# Editing a helical minibinder against a Lysobacter polyketide cyclase family protein

The starting design was a 65-residue minibinder that laid two helices across the β-strands of its target, a polyketide cyclase / dehydrase and lipid transport protein from an unclassified Lysobacter. All structures and binding outcomes here were computed, and none was measured.

Target sequence: MTPSSHAHSIAVGACVRVDASPAAIWDCLIDLDAWPHWHEHIRVAHRIGPAQPGTALCWREHEALAVARLTWVEPGRRLEWALLHGPWPGLHRWRIEESAGGALVCHARTLALTDTQQDARLLRARLLDTINDWNSRLQAHHARERAA

Starting design: SDQDLLNADLPRYFAEYAPRIERLKKEVAASKDGEKKEELERQLAIAIAVYDIMELFAKKFGLIN

Here is the predicted structure of the unmutated complex.
């Protein structure tokens, strides 16, 4: 048994403040059909069925198809899915906590490193970039909604 | 349109995943190494799940019945 093929995983996350209620933010995250409205690199997205564990998600981000299943659904507080097909398959986790005047939204990804991963710091940086991009777009969406 | 994007992608993904699933079934059946067999079974389960989800999306958009 080699440690590199068996043992290594990576977890990366970041949080932002969002000027909206936890319920509004959660509604935004679970309504995949509306994702293209606030995430310009998503042209189509759909949740097939009710918001519960096991429910399938599919969307196109940039030029790649993403396929996932919901794994944890806690309205207003926690949303998780397993990305089964797409860039860097693994677990996506969202937590939303009420914070004076709005909410703190944390987004994290967990995935196993493969034996072919030669620079975990580069992969970590790429994952953090995507996390920050999603967080920034969610934050900007609610800021624009408030100003309207 | 959403339909146009899916028309371009889904047939290619089906063509990729169907033979992958068949190959994985054969490799699982042939495997004698417990640890290797468990890994192949995980890969097979994921490929089947992806195929099934893509099929649901194709039905949603009228690409198959």
């Amino acid at each position: 048994m080699t440690p590199s093929s068996h043992a290594h995983s990576i977890a990366v996350g970041a949080c932002v403040r969002v000027d909206a209620s936890p319920a509004a933010i959660w509604d935004c995250l679970i309504d995949l059909d509306a994702w293209p409205h606030w995430h310009e690199h998503i042209r189509v997205a759909h949740r097939i069925g009710p918001a519960q564990p096991g429910t399938a998600l599919c969307w196109r981000e940039h030029e790649a198809l993403a396929v996932a299943r919901l794994t944890w659904v806690e309205p207003g507080r926690r949303l998780e899915w397993a990305l089964l097909h797409g860039p860097w398959p693994g677990l996506h986790r969202w937590r939303i906590e009420e914070s004076a005047g709005g909410a703190l939204v944390c987004h994290a990804r967990t995935l196993a490193l493969t034996d072919t991963q030669q620079d975990a710091r580069l992969l970590r940086a790429r994952l953090l970039d995507t996390i920050n991009d999603w967080n920034s777009r969610l934050q900007a969406h609610h800021a624009r909604e408030r100003a309207a | 349109s959403d339909q146009d994007l899916l028309n371009a992608d889904l047939p290619r993904y089906f063509a990729e995943y169907a033979p992958r699933i068949e190959r994985l079934k054969k490799e699982v059946a042939a495997s004698k190494d417990g640890e290797k067999k468990e890994e192949l079974e995980r890969q097979l389960a994921i490929a089947i799940a992806v195929y099934d989800i893509m099929e649901l999306f194709a039905k949603k958009f009228g690409l198959i019945n």

On the binder's first helix, D2 rested against target V44, L5 lay along R43 and R60, and D9 formed a salt bridge with R60. Binder Y13 and Y17 both reached target H85. The second helix set V50, I53, M54, L56 and F57 against a largely nonpolar stretch of the target that included I48, A56, C58, L65, V67 and L84.

## Trial 1: L6F/E27Q

The first trial changed two residues on helix 1, L6 and E27, neither in steady contact with the target. The modeled complex suggested that L6F/E27Q greatly tightened binding over the starting design.

The new F6 ring settled among target V44, H46, C58 and L65, and binder Q3 gained a hydrogen bond to H46. Q27 remained unengaged. The ring plausibly filled space that leucine could not, although the edits were not tested apart. Both were carried forward.

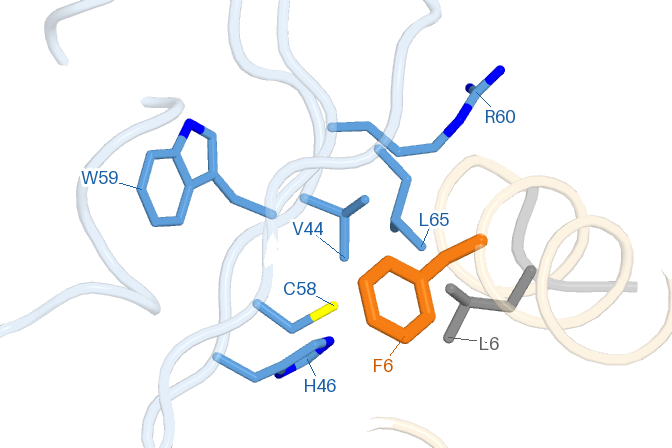
L6F near target V44, H46, C58 and L65, with the old side chain gray, the new one orange and target residues blue. Only one of the repeated predictions is pictured each time, with dashes for its possible hydrogen bonds; the text follows the consensus of the predictions, so the two can differ.

## Trial 2: F6Y

F6Y added a hydroxyl to that same ring. The variant was predicted to bind far less strongly than the best design so far.

Y6 kept target V44 and H46 but lost C58 and L65, and binder Q3 lost its hydrogen bond. The nonpolar patch probably could not accommodate a hydroxyl, which is costly to bury without a partner.

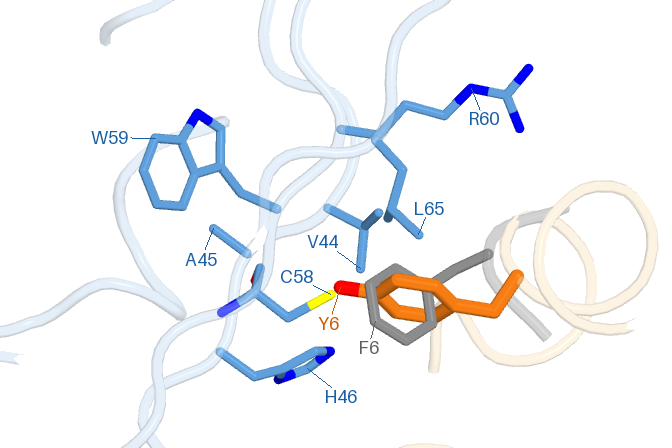
F6Y beside target V44, H46, C58 and L65.

## Trial 3: F57K

F57K replaced the helix 2 ring that covered target H46, I48, A56, L57 and C58. Against the best design so far, it lost heavily on predicted affinity.

The variant could not be placed reliably, so its contacts were unknown. A flexible, charged chain was presumably a poor substitute for a broad hydrophobic face.

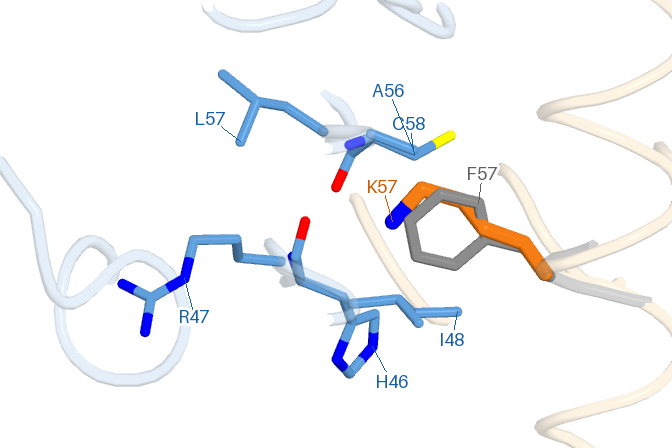
F57K laid onto the earlier design's pose, near target H46, I48, A56 and C58.

## Trial 4: E35S/I46M/V50M

On helix 2, E35 touched target H6, I46 grazed L84, and V50 sat against L84 and H85. For E35S/I46M/V50M, the computed result was a large loss in affinity.

No dependable bound arrangement emerged. Methionine may have been too long for the space valine occupied, but any of the edits could have contributed.

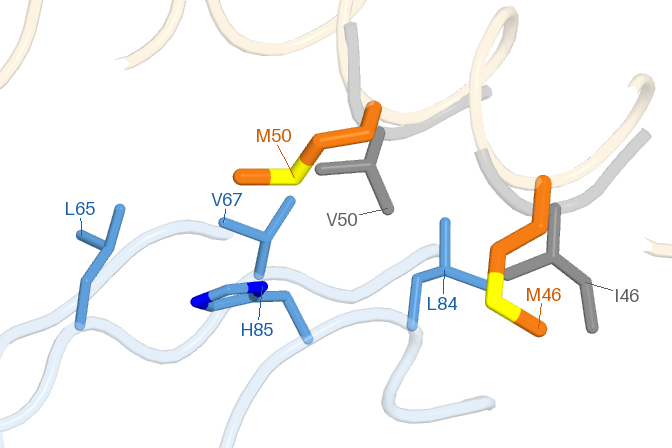
V50M and I46M with target L65, V67, L84 and H85.

## Trial 5: E16A/F61N

E16A/F61N shortened a helix 1 glutamate that brushed target H85 and removed a helix 2 ring that leaned on target H46. Predicted binding worsened sharply.

The binder's position became uncertain. Losing aromatic cover over H46 was a reasonable explanation, though the alanine's effect could not be separated from it.

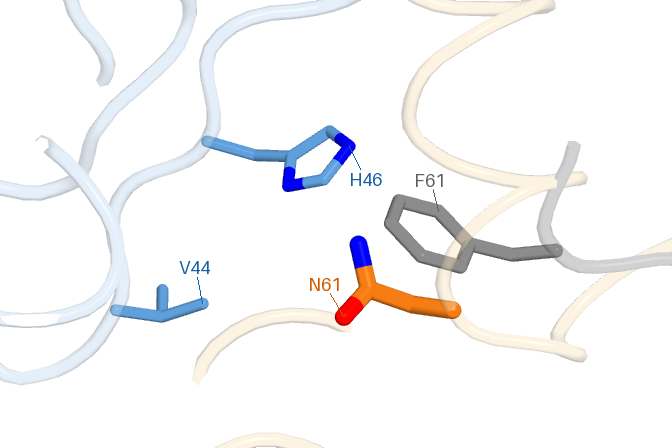
F61N next to target V44 and H46.

## Trial 6: Q3E/F6I/I46L

Binder Q3 hydrogen-bonded to target H46, F6 filled the adjoining patch, and I46 just reached target L84. The model suggested that Q3E/F6I/I46L loosened binding greatly.

Neither E3 nor I6 held a steady contact, while L46 rested more fully on L84. That closer fit apparently could not make up for the lost ring and hydrogen bond.

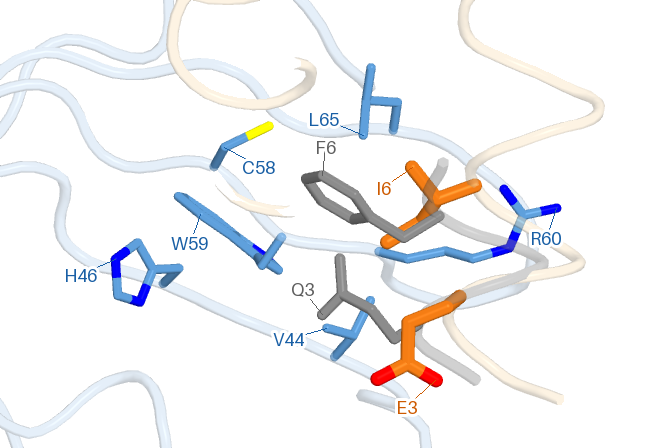
F6I and Q3E with target V44, H46, C58 and L65.

## Trial 7: D2N

Near the start of helix 1, D2 formed a salt bridge with target R43. The D2N variant seemed, in the prediction, to bind less strongly than the best design so far.

N2 still lay against R43, but the salt bridge was gone. Because asparagine is nearly the same size as aspartate, the loss pointed to the missing negative charge.

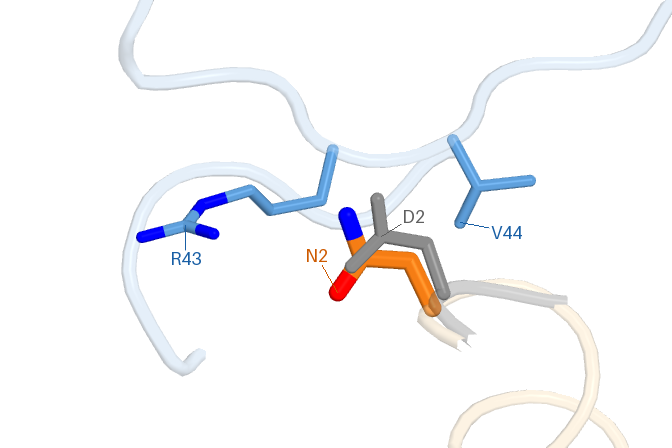
D2N beside target R43 and V44.

## Trial 8: I53L

I53L moved a branch in the helix 2 side chain that contacted target A56 and V67. It lost by a wide margin on modeled affinity.

There was no trustworthy complex to inspect. The two residues match in size and are similarly hydrophobic, so this spot probably depended on the shape of isoleucine, which branches closer to the backbone.

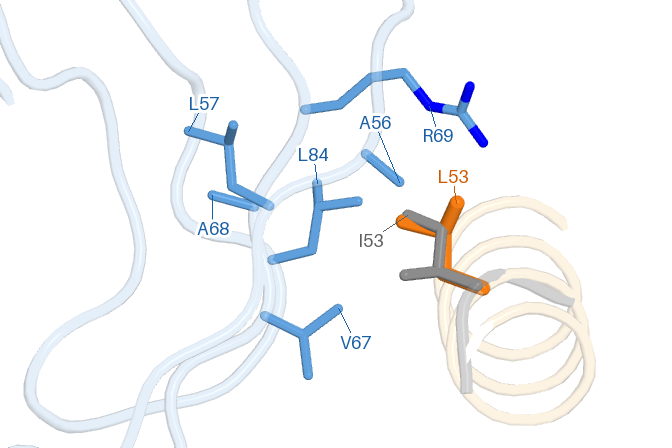
I53L among target A56, V67, R69 and L84.

## Trial 9: L5A/F6Q

On helix 1, L5 lay along target R60, and F6 met V44, H46, C58 and L65. The prediction for L5A/F6Q was a steep drop in affinity.

The binder found no well-defined placement. A polar amide at position 6 likely suited the nonpolar patch badly, although trimming position 5 may also have mattered.

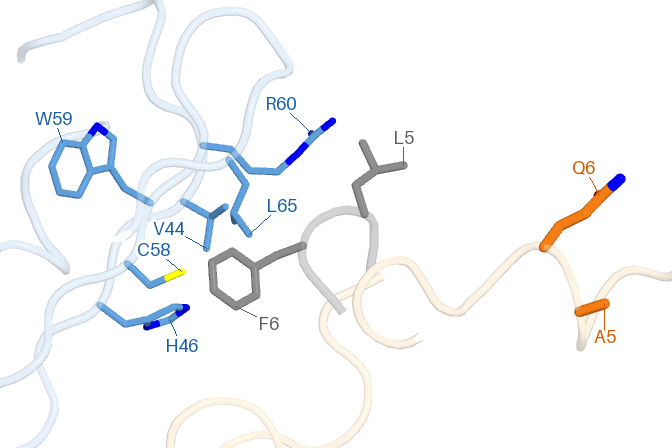
F6Q and L5A laid onto the earlier design's pose, near target V44, C58, R60 and L65.

## Trial 10: F57Y

F57Y put a hydroxyl on the binder ring spanning target H46, I48, A56, L57 and C58. Predicted binding held about level, and F57 stayed.

Y57 kept H46, I48 and C58 but let go of A56 and L57, while binder V50 picked up target V67. Unlike position 6, this site seemed to have room for a hydroxyl on its ring.

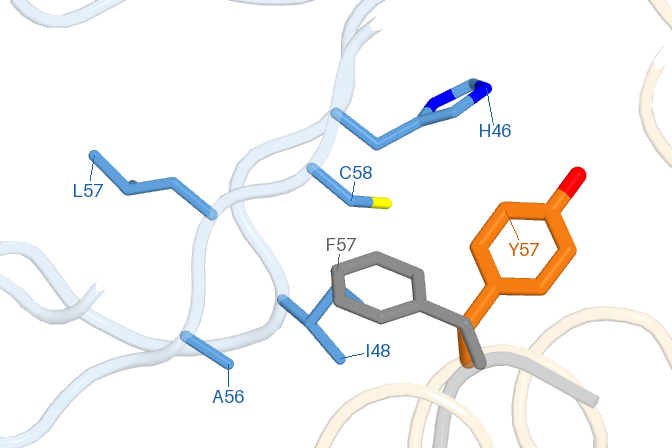
F57Y with target H46, I48, A56, L57 and C58.

## Trial 11: F6L/D9H/K60H

Binder F6 occupied the patch around target C58, D9 paired with target R60, and K60 touched target I48. The modeled complex indicated much looser binding for F6L/D9H/K60H.

L6 made no steady contact, as at the start. Binder H9 and H60 formed hydrogen bonds to target R60 and H46, respectively, but these apparently did not repay the loss of the ring, the salt bridge and Q3's hydrogen bond.

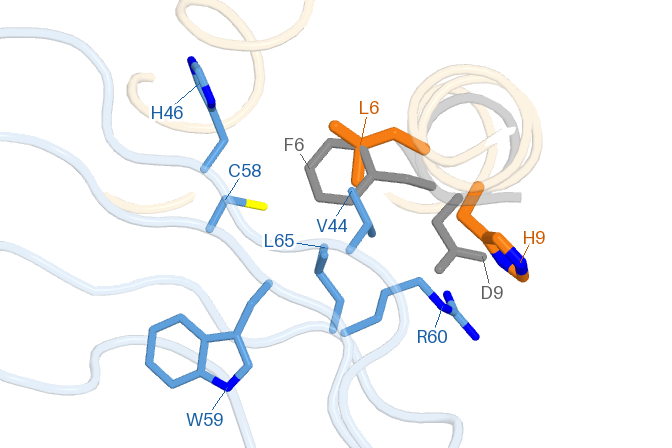
F6L and D9H near target V44, H46, C58, R60 and L65.

## Trial 12: L5D

L5D put an acid in place of the helix 1 leucine lying against target R60. This variant was predicted to bind more strongly than the best design so far, and the edit was carried forward.

D5 only grazed R60, while binder F6 lost target H46 and binder M54 lost its firm contact with V67. The contacts did not explain the gain. Longer-range attraction to target R43 and R60 was one possibility.

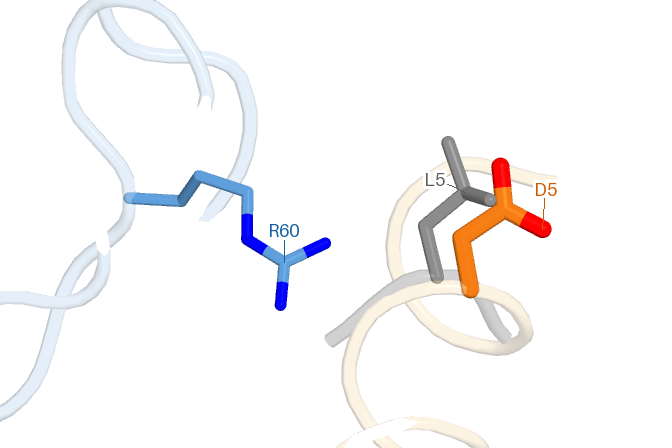
L5D beside target R60.

## Trial 13: E55K

E55K reversed the charge of a helix 2 residue that had no lasting contact with the target. Against the best design so far, it roughly tied on predicted affinity and was not kept.

K55 also stayed clear of the target, which probably explained why its charge mattered so little.

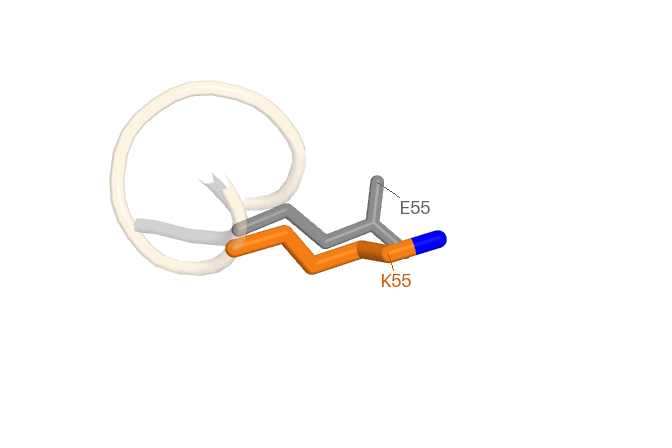
E55K, with no target residue close enough to be drawn.

## Trial 14: D9N/Y17W/V50T

Binder D9 bridged to target R60, Y17 hydrogen-bonded to H85, and V50 nestled among V67, L84 and H85. D9N/Y17W/V50T gave a large loss in computed affinity.

Its bound geometry was too uncertain to read. The edits removed a charge, swapped a phenol for a bulkier ring and made a nonpolar contact polar, and any of these might have hurt.

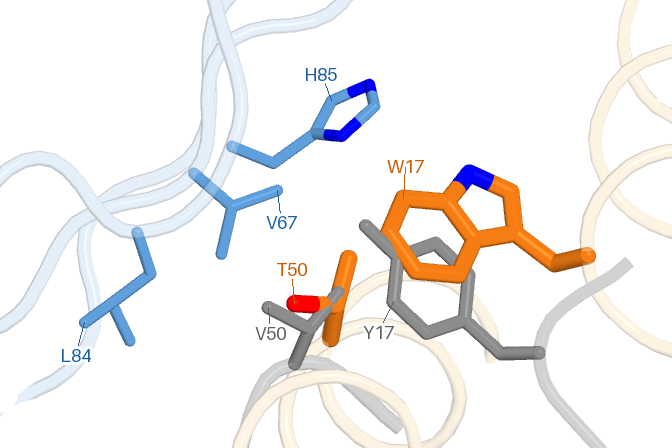
V50T and Y17W with target V67, L84 and H85.

## Trial 15: I46T

I46T placed a smaller, more polar residue where helix 2 met target L84. Modeled binding was essentially unchanged, and I46 was retained.

T46 still touched L84. Threonine shares isoleucine's branching and keeps a methyl group, which may have been enough here.

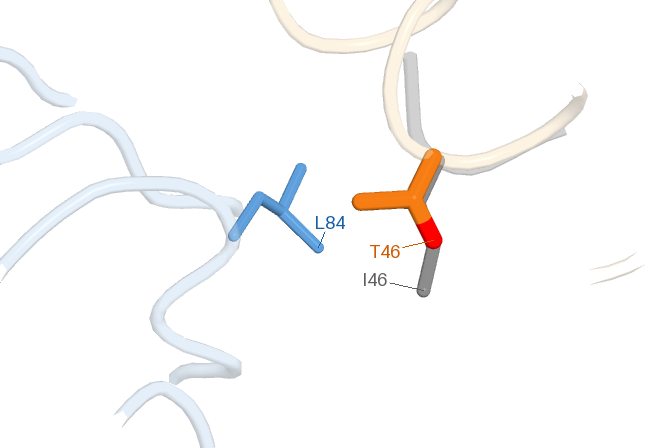
I46T against target L84.

## Trial 16: F57L/K60R

Binder F57 spread over target H46, I48, A56, L57 and C58, and K60 also met I48. The model suggested that F57L/K60R weakened binding substantially.

L57 on the binder reached only I48 and C58, while the new arginine preserved the I48 contact. The smaller footprint at position 57 looked the likelier cause, though neither edit was tried alone.

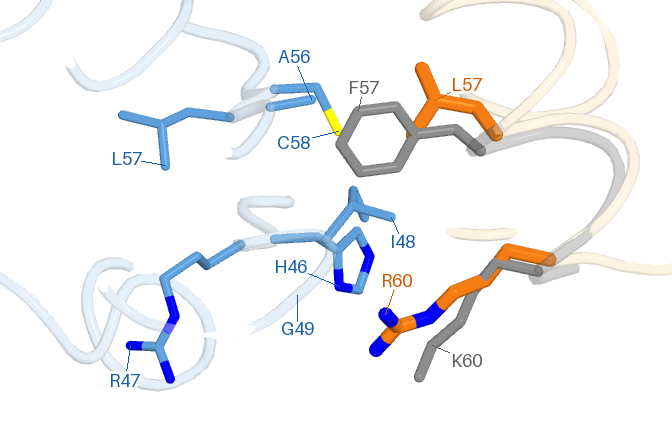
F57L and K60R near target H46, I48, A56 and C58.

## Trial 17: E35A/M54L/E55K

On helix 2, M54 now only skimmed target L65 and V67, and neither E35 nor E55 had a steady partner. The E35A/M54L/E55K variant was predicted to bind more strongly than the best design so far, and all three edits were carried forward.

L54 sat against V67. On helix 1, D2 gained target V44, and D5 formed a salt bridge with target R60. The less flexible leucine may have seated the binder better. E55K alone had made little difference, but a role for E35A or the combination remained possible.

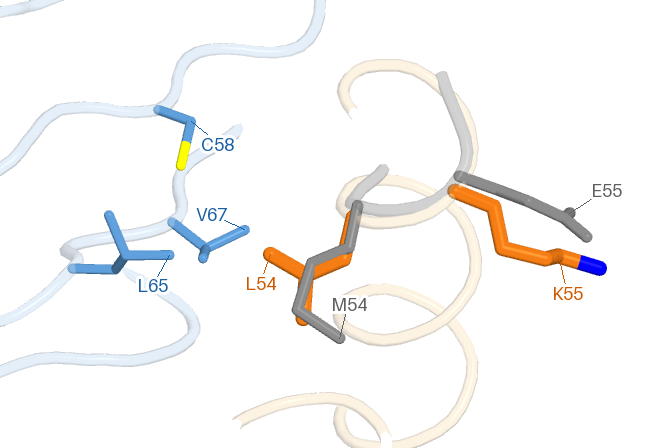
M54L and E55K with target C58, L65 and V67.

## Trial 18: D2K/L56I/K60R

Binder D2 contacted target R43 and V44, L56 lightly brushed I48 and A56, and K60 lay against I48. D2K/L56I/K60R fell far behind on predicted affinity.

K2 kept only R43, and both new helix 2 residues touched I48. Binder D5 switched its salt bridge from target R60 to R43. A positive charge near those arginines may have upset the pairing, consistent with D2N, although the other edits could have shared the blame.

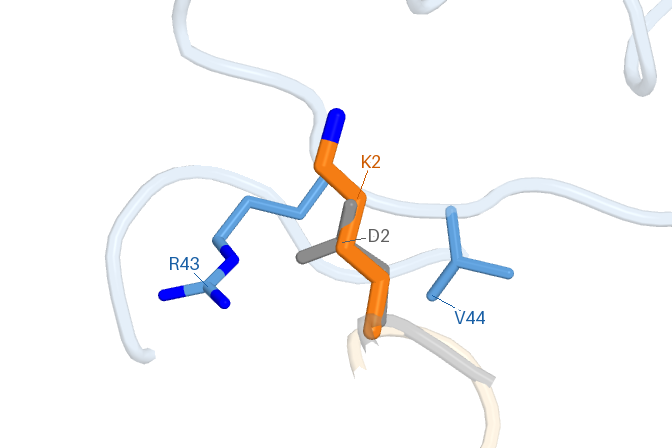
D2K beside target R43 and V44.

## Trial 19: E41Q/I46T

On helix 2, E41 made no steady target contact, and I46 rested on target L84. For E41Q/I46T, the computed result was no appreciable change in affinity, and neither edit was kept.

Q41 remained unengaged and T46 maintained the L84 contact, again suggesting that threonine sufficed there.

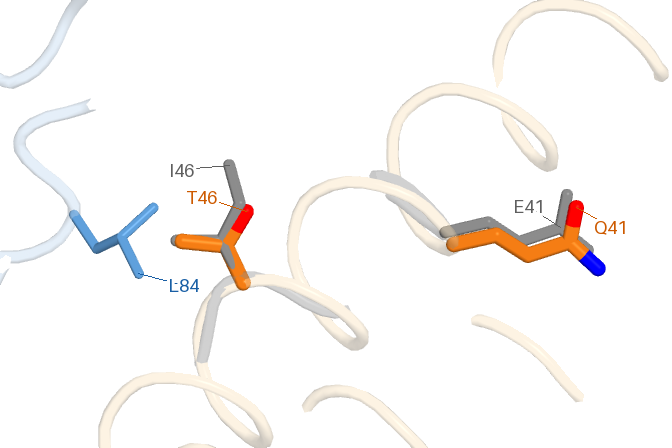
I46T and E41Q with target L84.

## The final design: L5D/L6F/E27Q/E35A/M54L/E55K

The best design overall came from trial 17 and included the edits from trials 1 and 12. It was predicted to bind far better than the start, with a confidently modeled interface.

Final sequence: SDQDDFNADLPRYFAEYAPRIERLKKQVAASKDGAKKEELERQLAIAIAVYDILKLFAKKFGLIN

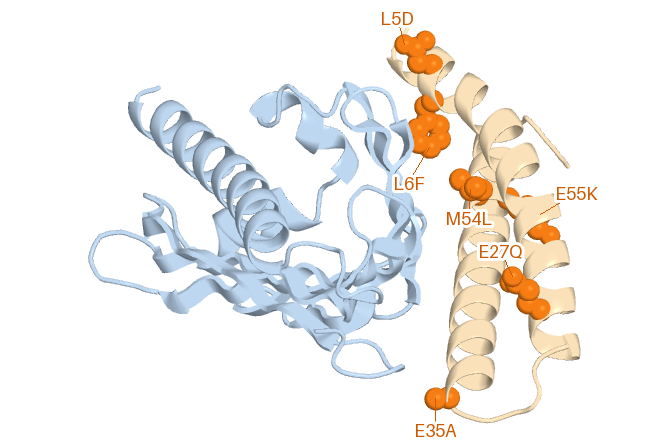
The final complex, with the target pale blue, the binder pale orange and side chains that differ from the start as orange spheres.

## What the predictions favored

The predictions favored two aromatic anchors on the binder, both near target H46 and C58. Position 6 did best with phenylalanine, whereas position 57 accepted phenylalanine or tyrosine. Around target V67, the preferred binder residues were branched and nonpolar: V50, L54 and I53, where even leucine was costly. Binder position 46 tolerated threonine.

Near target R43 and R60, the predictions favored aspartates at binder positions 2, 5 and 9, with single edits supporting the first two. The best design also kept hydrogen bonds from Q3 to target H46 and from Y17 to target H85, along with Y13 against L65 and F61 against H46, though none of these was tested alone.

The changes to avoid, by these predictions, were removing either anchor ring, adding a hydroxyl at position 6, reshaping position 53 and giving up negative charge opposite the target's arginines.